# Design review: a minibinder against a putative gamma-glutamylcyclotransferase

The binder covered a surface of a putative bacterial gamma-glutamylcyclotransferase made up of several strands, a helical stretch and adjoining loops. Arginines lay across this surface, alongside isoleucines, prolines, a tyrosine and a methionine.

Target sequence: MEHTERLFVYGTLRRPSVQKTVFGRTTRGVPDMLRRYRRSILTIKSIPYPVAVRSRSGRIQGSVLEVAKRELKKIDRYETRAYKRKRLVLESGVLAWVFVRA

Starting binder, 84 residues: MKIEVQGVGLSLKEEEKIKKIFEKINIKDPKEFKKALKKVKKIAKKKGLKILGVKNFPYGAIIFVHNKKKDKNEVIFVDILPEQ

Predicted structure:
Amino acid sequence: MEHTERLFVYGTLRRPSVQKTVFGRTTRGVPDMLRRYRRSILTIKSIPYPVAVRSRSGRIQGSVLEVAKRELKKIDRYETRAYKRKRLVLESGVLAWVFVRA
Amino acid sequence: MKIEVQGVGLSLKEEEKIKKIFEKINIKDPKEFKKALKKVKKIAKKKGLKILGVKNFPYGAIIFVHNKKKDKNEVIFVDILPEQ
């Protein structure tokens, strides 16, 4: 039986077209919130992307995807070296991976 | 089309109000965007946020603001998402 991971997404991975391109399928996320982080800007090749940075009073609204470990590895390559992922507890109490500034 | 708004210094209720402003317009039409932005300026001003500029993209807009209370620059994200 294949293990699944929870991934909190707050940028382009919320888009079904990006999901399909990156890991070959779409999935509907469950809304959630990450506290103690805020969305900042990270520019890659002249395009601004949101990036989570620590912020005492910050919050980020997003969605939790359920993905296979193999899909998460594909997502790691998509996010590049500009991001790293951490396992964090969301507002709902759910433990999920979150891409944050590297 | 679905609009999501997130901005440091805004309450969830204020984010929802801005979301509804952009949902009522064609966000890609420069004239409609400019009118909507005037409404956003009023909301932002009440929170001590001064709009510095806007950058538009196919996936949304970034509204750059100066937070007068914190004396620092921040952003309001306006995301354009596909409907389910």
């Amino acid at each position: 039986m294949e293990h699944t991971e929870r991934l909190f997404v707050y940028g382009t991975l919320r888009r079904p077209s990006v999901q399909k391109t990156v890991f070959g399928r779409t999935t509907r996320g469950v809304p959630d919130m990450l506290r103690r982080y805020r969305r900042s800007i990270l520019t890659i090749k002249s395009i601004p992307y949101p990036v989570a940075v620590r912020s005492r009073s910050g919050r980020i609204q997003g969605s939790v995807l359920e993905v296979a470990k193999r899909e998460l590895k594909k997502i790691d390559r998509y996010e590049t070296r500009a991001y790293k992922r951490k396992r964090l507890v969301l507002e709902s109490g759910v433990l999920a991976w979150v891409f944050v500034r590297a | 089309m679905k609009i999501e708004v997130q901005g440091v210094g805004l309450s969830l209720k204020e984010e929802e109000k801005i979301k509804k402003i952009f949902e009522k317009i064609n966000i890609k039409d420069p004239k409609e965007f400019k009118k909507a932005l005037k409404k956003v300026k009023k909301i932002a001003k009440k929170k001590g946020l001064k709009i510095l500029g806007v950058k538009n993209f196919p996936y949304g807009a970034i509204i750059f603001v100066h937070n007068k209370k914190k004396d620092k620059n921040e952003v309001i994200f306006v995301d354009i998402l596909p409907e389910q």

All structures and binding effects described here were computed, and none was observed in an experiment. A script chose the mutations, and each mutant was built on and compared with the best design up to that point, called the incumbent.

In the starting model, the binder's fourth strand ran past target I41, R39, R14, R15 and P16. Its first helix met target R59, and its second and third strands rested against target P48.

## The arginines and the nonpolar patch beside them

The predicted affinity conferred by Q6T, in the binder's first strand, trailed far behind that of the starting design. Q6 had donated or accepted a hydrogen bond at target R39. Threonine is shorter and branches close to the backbone, so it may have lacked the reach needed here. The mutant could not be placed reliably on the target, however, and it was dropped.

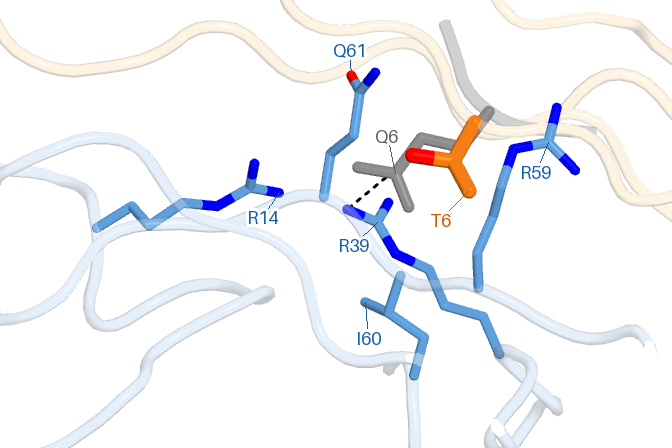
Q6T near target R14, R39, R59 and Q61, with the old side chain in gray, the new one in orange and target residues in blue. The close-ups each come from a single predicted structure, whose polar contacts are dashed; the text goes by what most predictions agree on, which may be fewer bonds.

With Y59R in a loop and L81E in the fourth strand, the modelled affinity of the binder for the target fell steeply. Binder Y59 had leaned on target R15, and binder L81 on target R14. Both mutations put a charge where a ring or hydrocarbon had lain against an arginine, which may have spoiled that packing. No dependable bound structure emerged, and neither mutation could be singled out.

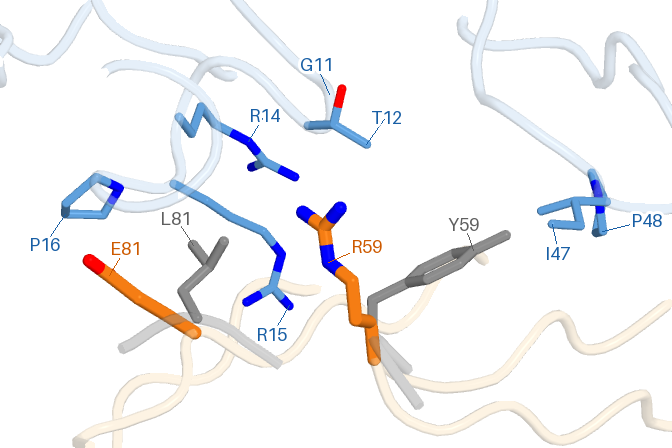
Y59R and L81E, laid onto the earlier design's pose, near target T12, R14, R15 and P16.

With L12F in the first helix and P82E in the fourth strand, predicted binding held about steady, and the starting design stayed. Binder L12 had touched only target R59, whereas the phenylalanine also reached target M33 and Q61. Binder P82 had rested on target P16, but the glutamate found no lasting partner. Binder Y59 also picked up target T12. A gain and a loss may have cancelled, though the pair alone could not establish that.

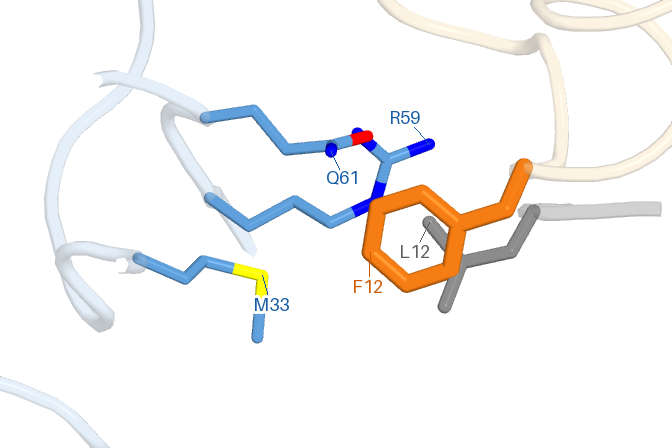
L12F beside target M33, R59 and Q61.

The computed effect of F77W, in the fourth strand, was a large improvement in target engagement. The phenylalanine had sat against target R39, I41 and P50. Tryptophan kept those neighbours, added target Y49 and formed a hydrogen bond to the backbone of target R39. Its larger ring and its NH donor, which phenylalanine lacks, probably suited a nonpolar patch edged by an accessible backbone.

Elsewhere, binder K55 settled against target P48, while binder Q6 lost its hydrogen bond to target R39 and binder V75 left target I41. This mutant became the incumbent.

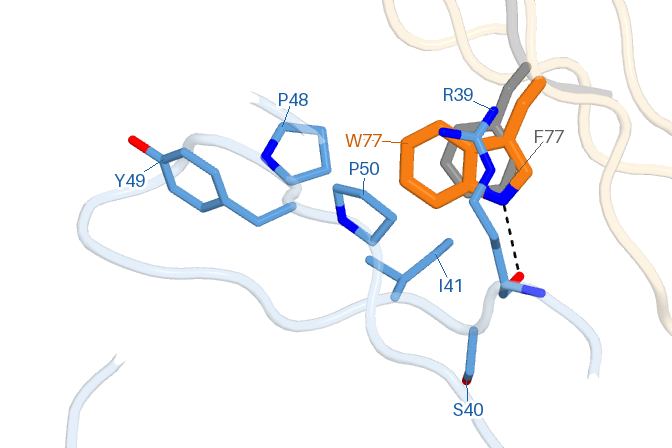
F77W among target R39, I41, Y49 and P50.

## Around the rim of the interface

After L12F alone, on the design carrying W77, the binder was expected to bind tighter, and the mutation was carried forward. Leucine had reached only target R59, while the ring lay against both R59 and target M33. Aromatic rings pair well with methionine and with the flat end of arginine, so the broader contact plausibly explained the gain.

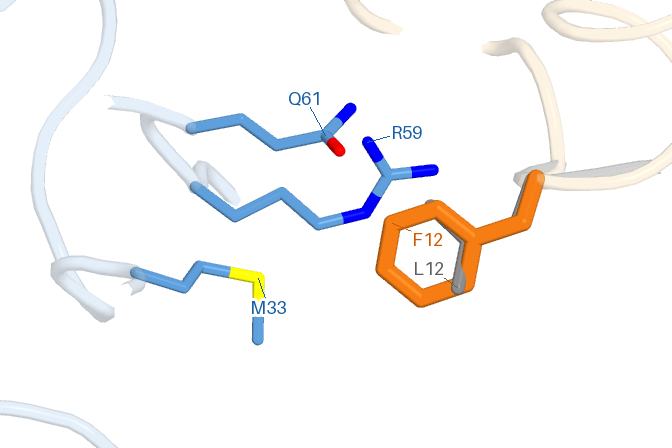
L12F next to target M33, R59 and Q61.

The modelled affinity conferred by V8Y, in a binder loop, trailed that of the incumbent. Valine had rested on target R38. Tyrosine kept that contact, touched target G58 and hydrogen-bonded to target S57, while binder K70 lost its own bond to S57. Binder K55 gained a hydrogen bond to the backbone of target S46, and binder V75 returned to target I41. These mostly added contacts did not explain the decline, and V8 was retained.

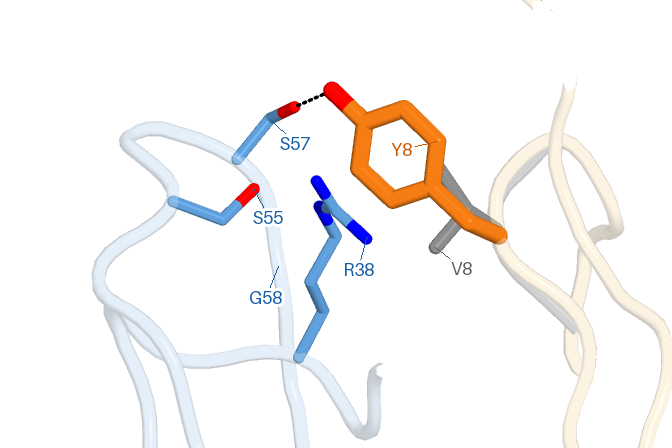
V8Y with target R38, S55, S57 and G58.

With L81R, in the fourth strand, the binder's predicted affinity fell sharply. Leucine had lain against target R14, and the mutant gave no trustworthy placement. Repulsion between arginines was one possible cause. The earlier mutant containing L81E had also fared badly, so a need for an uncharged, nonpolar side chain would fit both results, although that mutant carried a second change.

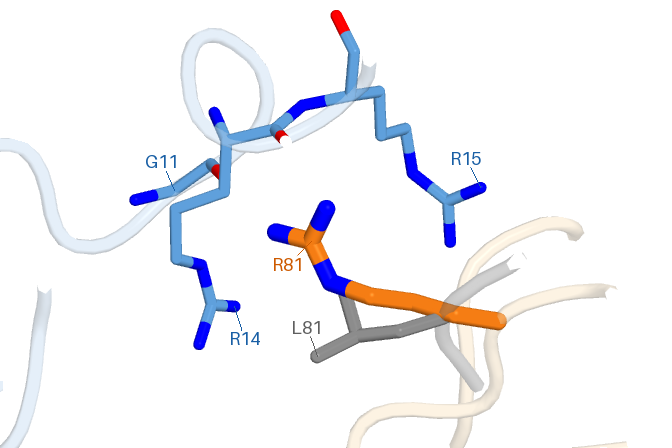
L81R, laid onto the earlier design's pose, near target G11, R14 and R15.

With N26D, in a binder loop, computed binding held roughly steady. Neither asparagine nor aspartate made lasting contact with the target, so the added charge probably lay too far away to matter. A hydrogen bond appeared between binder K55 and the backbone of target S46 without evident benefit, and the incumbent stayed.

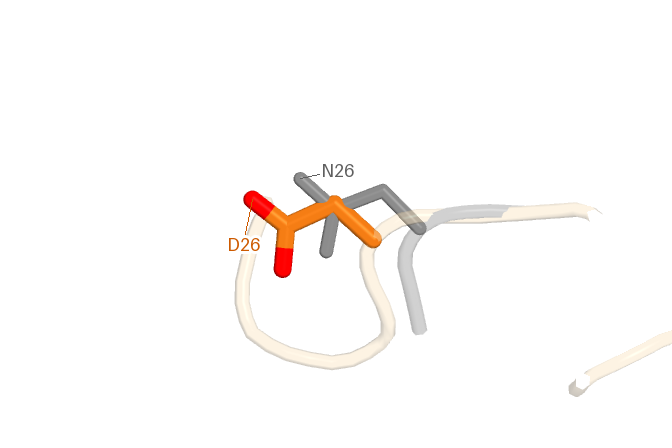
N26D, with no target residue close enough to be drawn.

Together, F12P in the first helix and D79F in the fourth strand greatly reduced predicted target engagement. Proline still touched target R59 but gave up target M33. Binder D79 had formed salt bridges with target R14 and R39, whereas phenylalanine merely rested against target R39 and P50. Binder E4 gained a bridge to target R39, but binder Q6 and E15 lost contacts with target Q61, and binder K70 lost target S57. Removing a charge between two arginines, disturbing the helix with proline, or both could have been responsible.

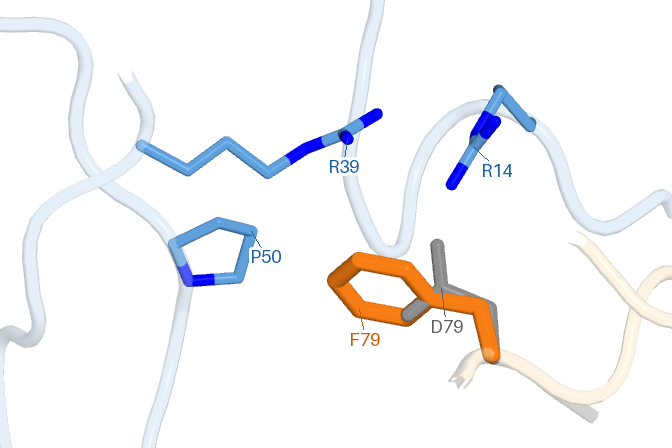
D79F beside target R14, R39 and P50.

After D71K and P82E, both in the fourth strand, the binder was predicted to bind tighter, and both mutations entered the incumbent. Position 71 had no stable target contact before or after. Binder P82, which by then lay against target R15, gave way to a glutamate resting on target P16. Binder Y59 gained target Y49, and binder K70 lost its hydrogen bond to target S57.

An acid might have suited this arginine-rich region, but E82 formed no salt bridge, and the earlier mutant containing it had brought no gain. Neither mutation could be credited alone.

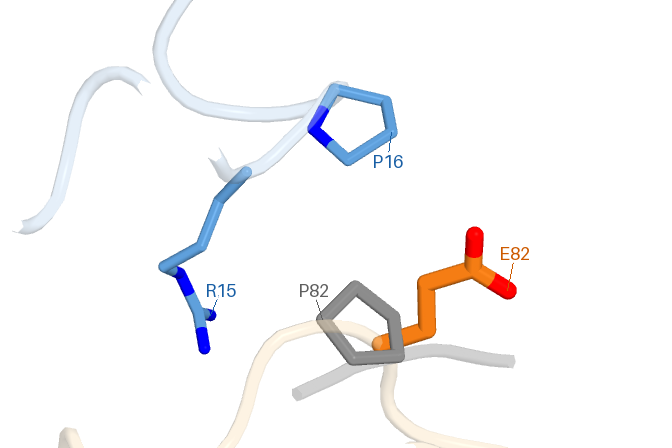
P82E alongside target R15 and P16.

## The first strand and the loop facing target S57

The computed affinity conferred by E4R, in the first strand, fell far short of the incumbent's. Binder E4 had formed a salt bridge with target R14, while the arginine only grazed target R14 and Q61. Reversing the charge probably turned an attraction into a repulsion.

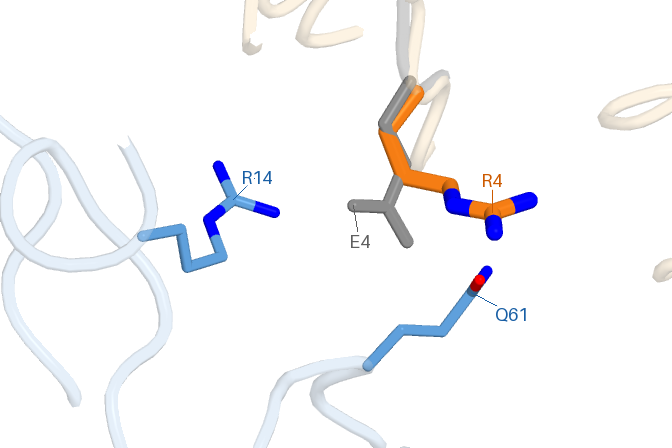
E4R near target R14 and Q61.

With Q6E, the modelled affinity stayed about where it was, and Q6 was kept. In the incumbent, the glutamine lay against target Q61 and hydrogen-bonded to its backbone. Glutamate preserved that bond, touched target R39 and I60, and formed a salt bridge with R39. The cost of stripping water from a charge may have offset the new bridge. Taken with Q6T, this suggested that length mattered more than charge here.

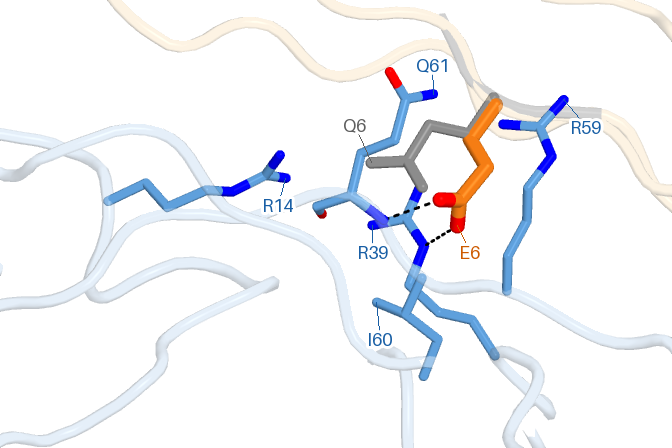
Q6E among target R14, R39, I60 and Q61.

With K70S, in a binder loop, predicted binding was essentially unchanged, and the incumbent remained. The lysine by then only brushed target S57, and the shorter serine made no persistent contact. There appeared to be little to lose at this position.

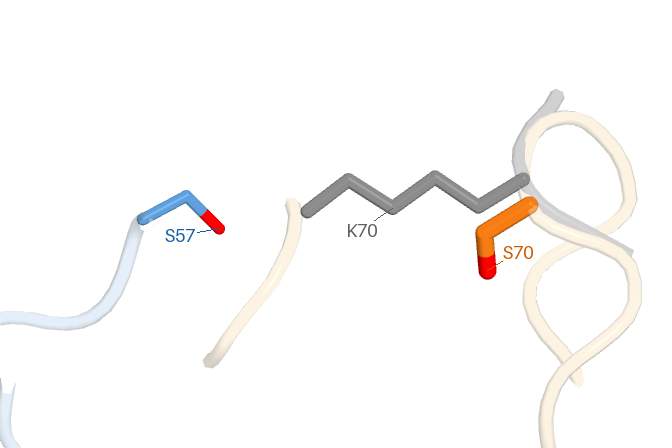
K70S near target S57.

The effect of E4L on modelled target engagement was a large reduction. Leucine gave up the salt bridge to target R14 and scarcely reached either R14 or target Q61. Because a neutral replacement had now fared badly as well as a positive one, loss of the acid seemed a sufficient explanation, even without repulsion.

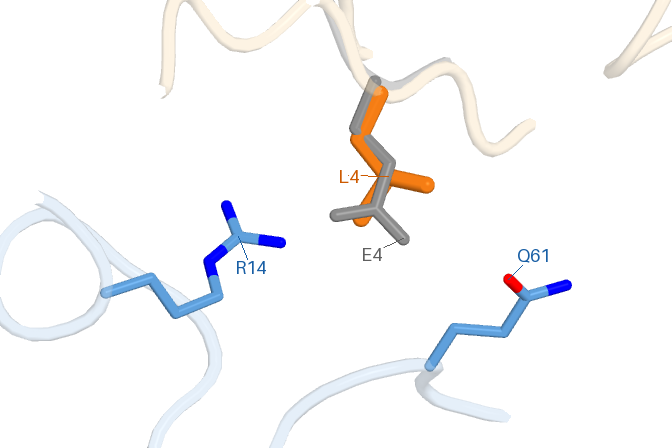
E4L beside target R14 and Q61.

## The first helix and the face of the sheet

After E15P, in the first helix, the binder was expected to bind far more loosely. Binder E15 had made a salt bridge with target R59 and a hydrogen bond to target Q61, and proline kept neither. The losses extended to its neighbours: binder L10 lost its backbone hydrogen bond to target R59, and binder F12 came away from target M33 and R59. The missing charge could have caused this, perhaps compounded by proline's poor fit in a helix.

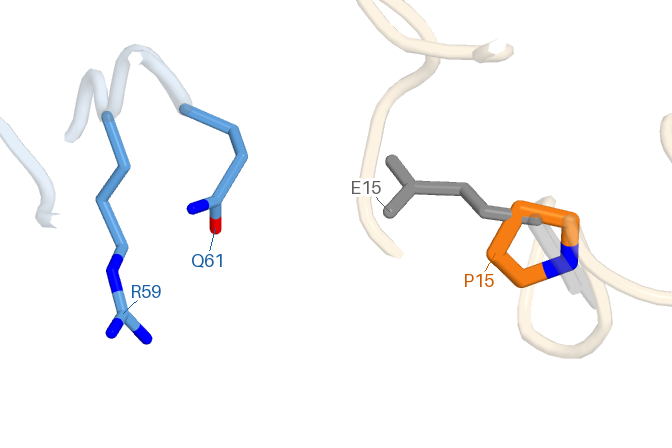
E15P with target R59 and Q61.

The predicted affinity conferred by E15K in the helix and Y59F in a loop lay far below that of the incumbent. Phenylalanine kept the tyrosine's contacts with target T12, R15, I47 and Y49. Lysine lost the bridge to target R59 and only skimmed target Q61. Binder L10 and F12 lost the same contacts as with E15P, although binder Q6 gained one with target R39. The repeated pattern suggested that the acid anchored this segment, but a contribution from Y59F could not be excluded.

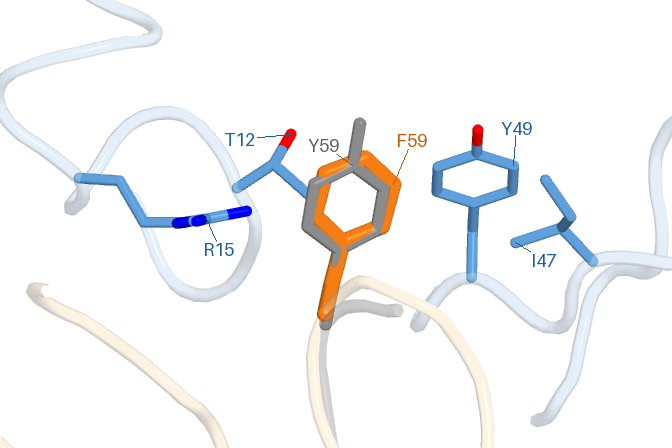
Y59F among target T12, R15, I47 and Y49.

With E4Y in the first strand and F64L in the third, computed affinity dropped steeply. Tyrosine replaced the salt bridge to target R14 with a glancing contact, and leucine failed to reach target I41, where binder F64 had rested. Binder F57 gained target I47, but the hydrogen bonds from binder L10 to target R59 and from binder W77 to target R39 disappeared. The result matched the other replacements of E4, though F64L may have added to the damage.

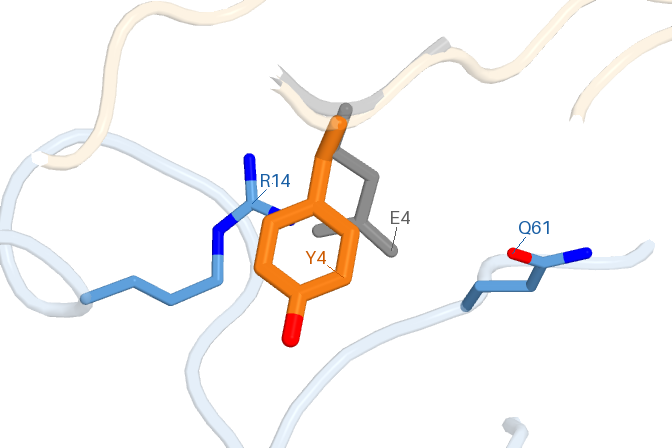
E4Y next to target R14 and Q61.

## The interface as a whole

The best design carried L12F, D71K, F77W and P82E. It was predicted to bind far better than the starting design, and its interface was modelled with confidence.

Final sequence: MKIEVQGVGLSFKEEEKIKKIFEKINIKDPKEFKKALKKVKKIAKKKGLKILGVKNFPYGAIIFVHNKKKKKNEVIWVDILEEQ

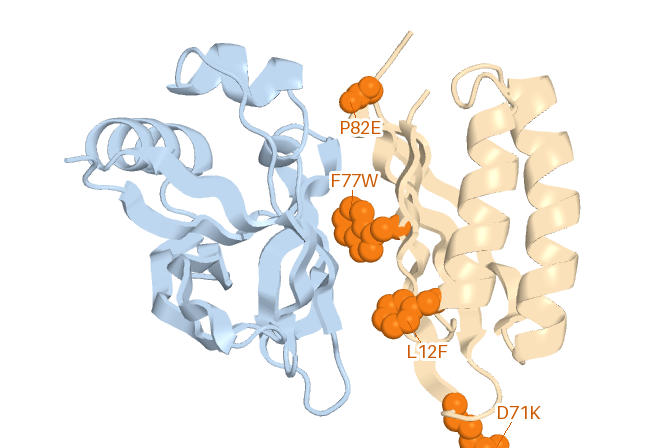
The whole final complex, with the target in pale blue, the binder in pale orange and the side chains that differ from the start as orange spheres.

The predictions favored aromatic side chains on the target's nonpolar patches. The clearest cases, each isolated by a single mutation, were binder W77, which covered target I41, Y49 and P50 while bonding to the backbone of target R39, and binder F12, against target M33 and R59. Binder F57, Y59, I62 and F64 supplied further packing, and binder L10 and I80 made backbone hydrogen bonds, but none of these was tested alone.

They also favored acids facing the target's arginines: binder E4 at target R14, binder E15 at target R59 and, on the weaker evidence of a double mutant, binder D79 between target R14 and R39. Binder position 6 accepted a long polar side chain, glutamine or glutamate, while leucine did best at 81 and valine at 8. Positions 26 and 70 tolerated the changes tried.

The predictions argued against removing or reversing those acids, putting proline in the first helix, placing a charge at 81, shortening position 6 to threonine or enlarging position 8 to tyrosine. Extra contacts alone did not ensure better predicted binding, and the favored designs added aromatic packing while keeping the acids paired with their arginines.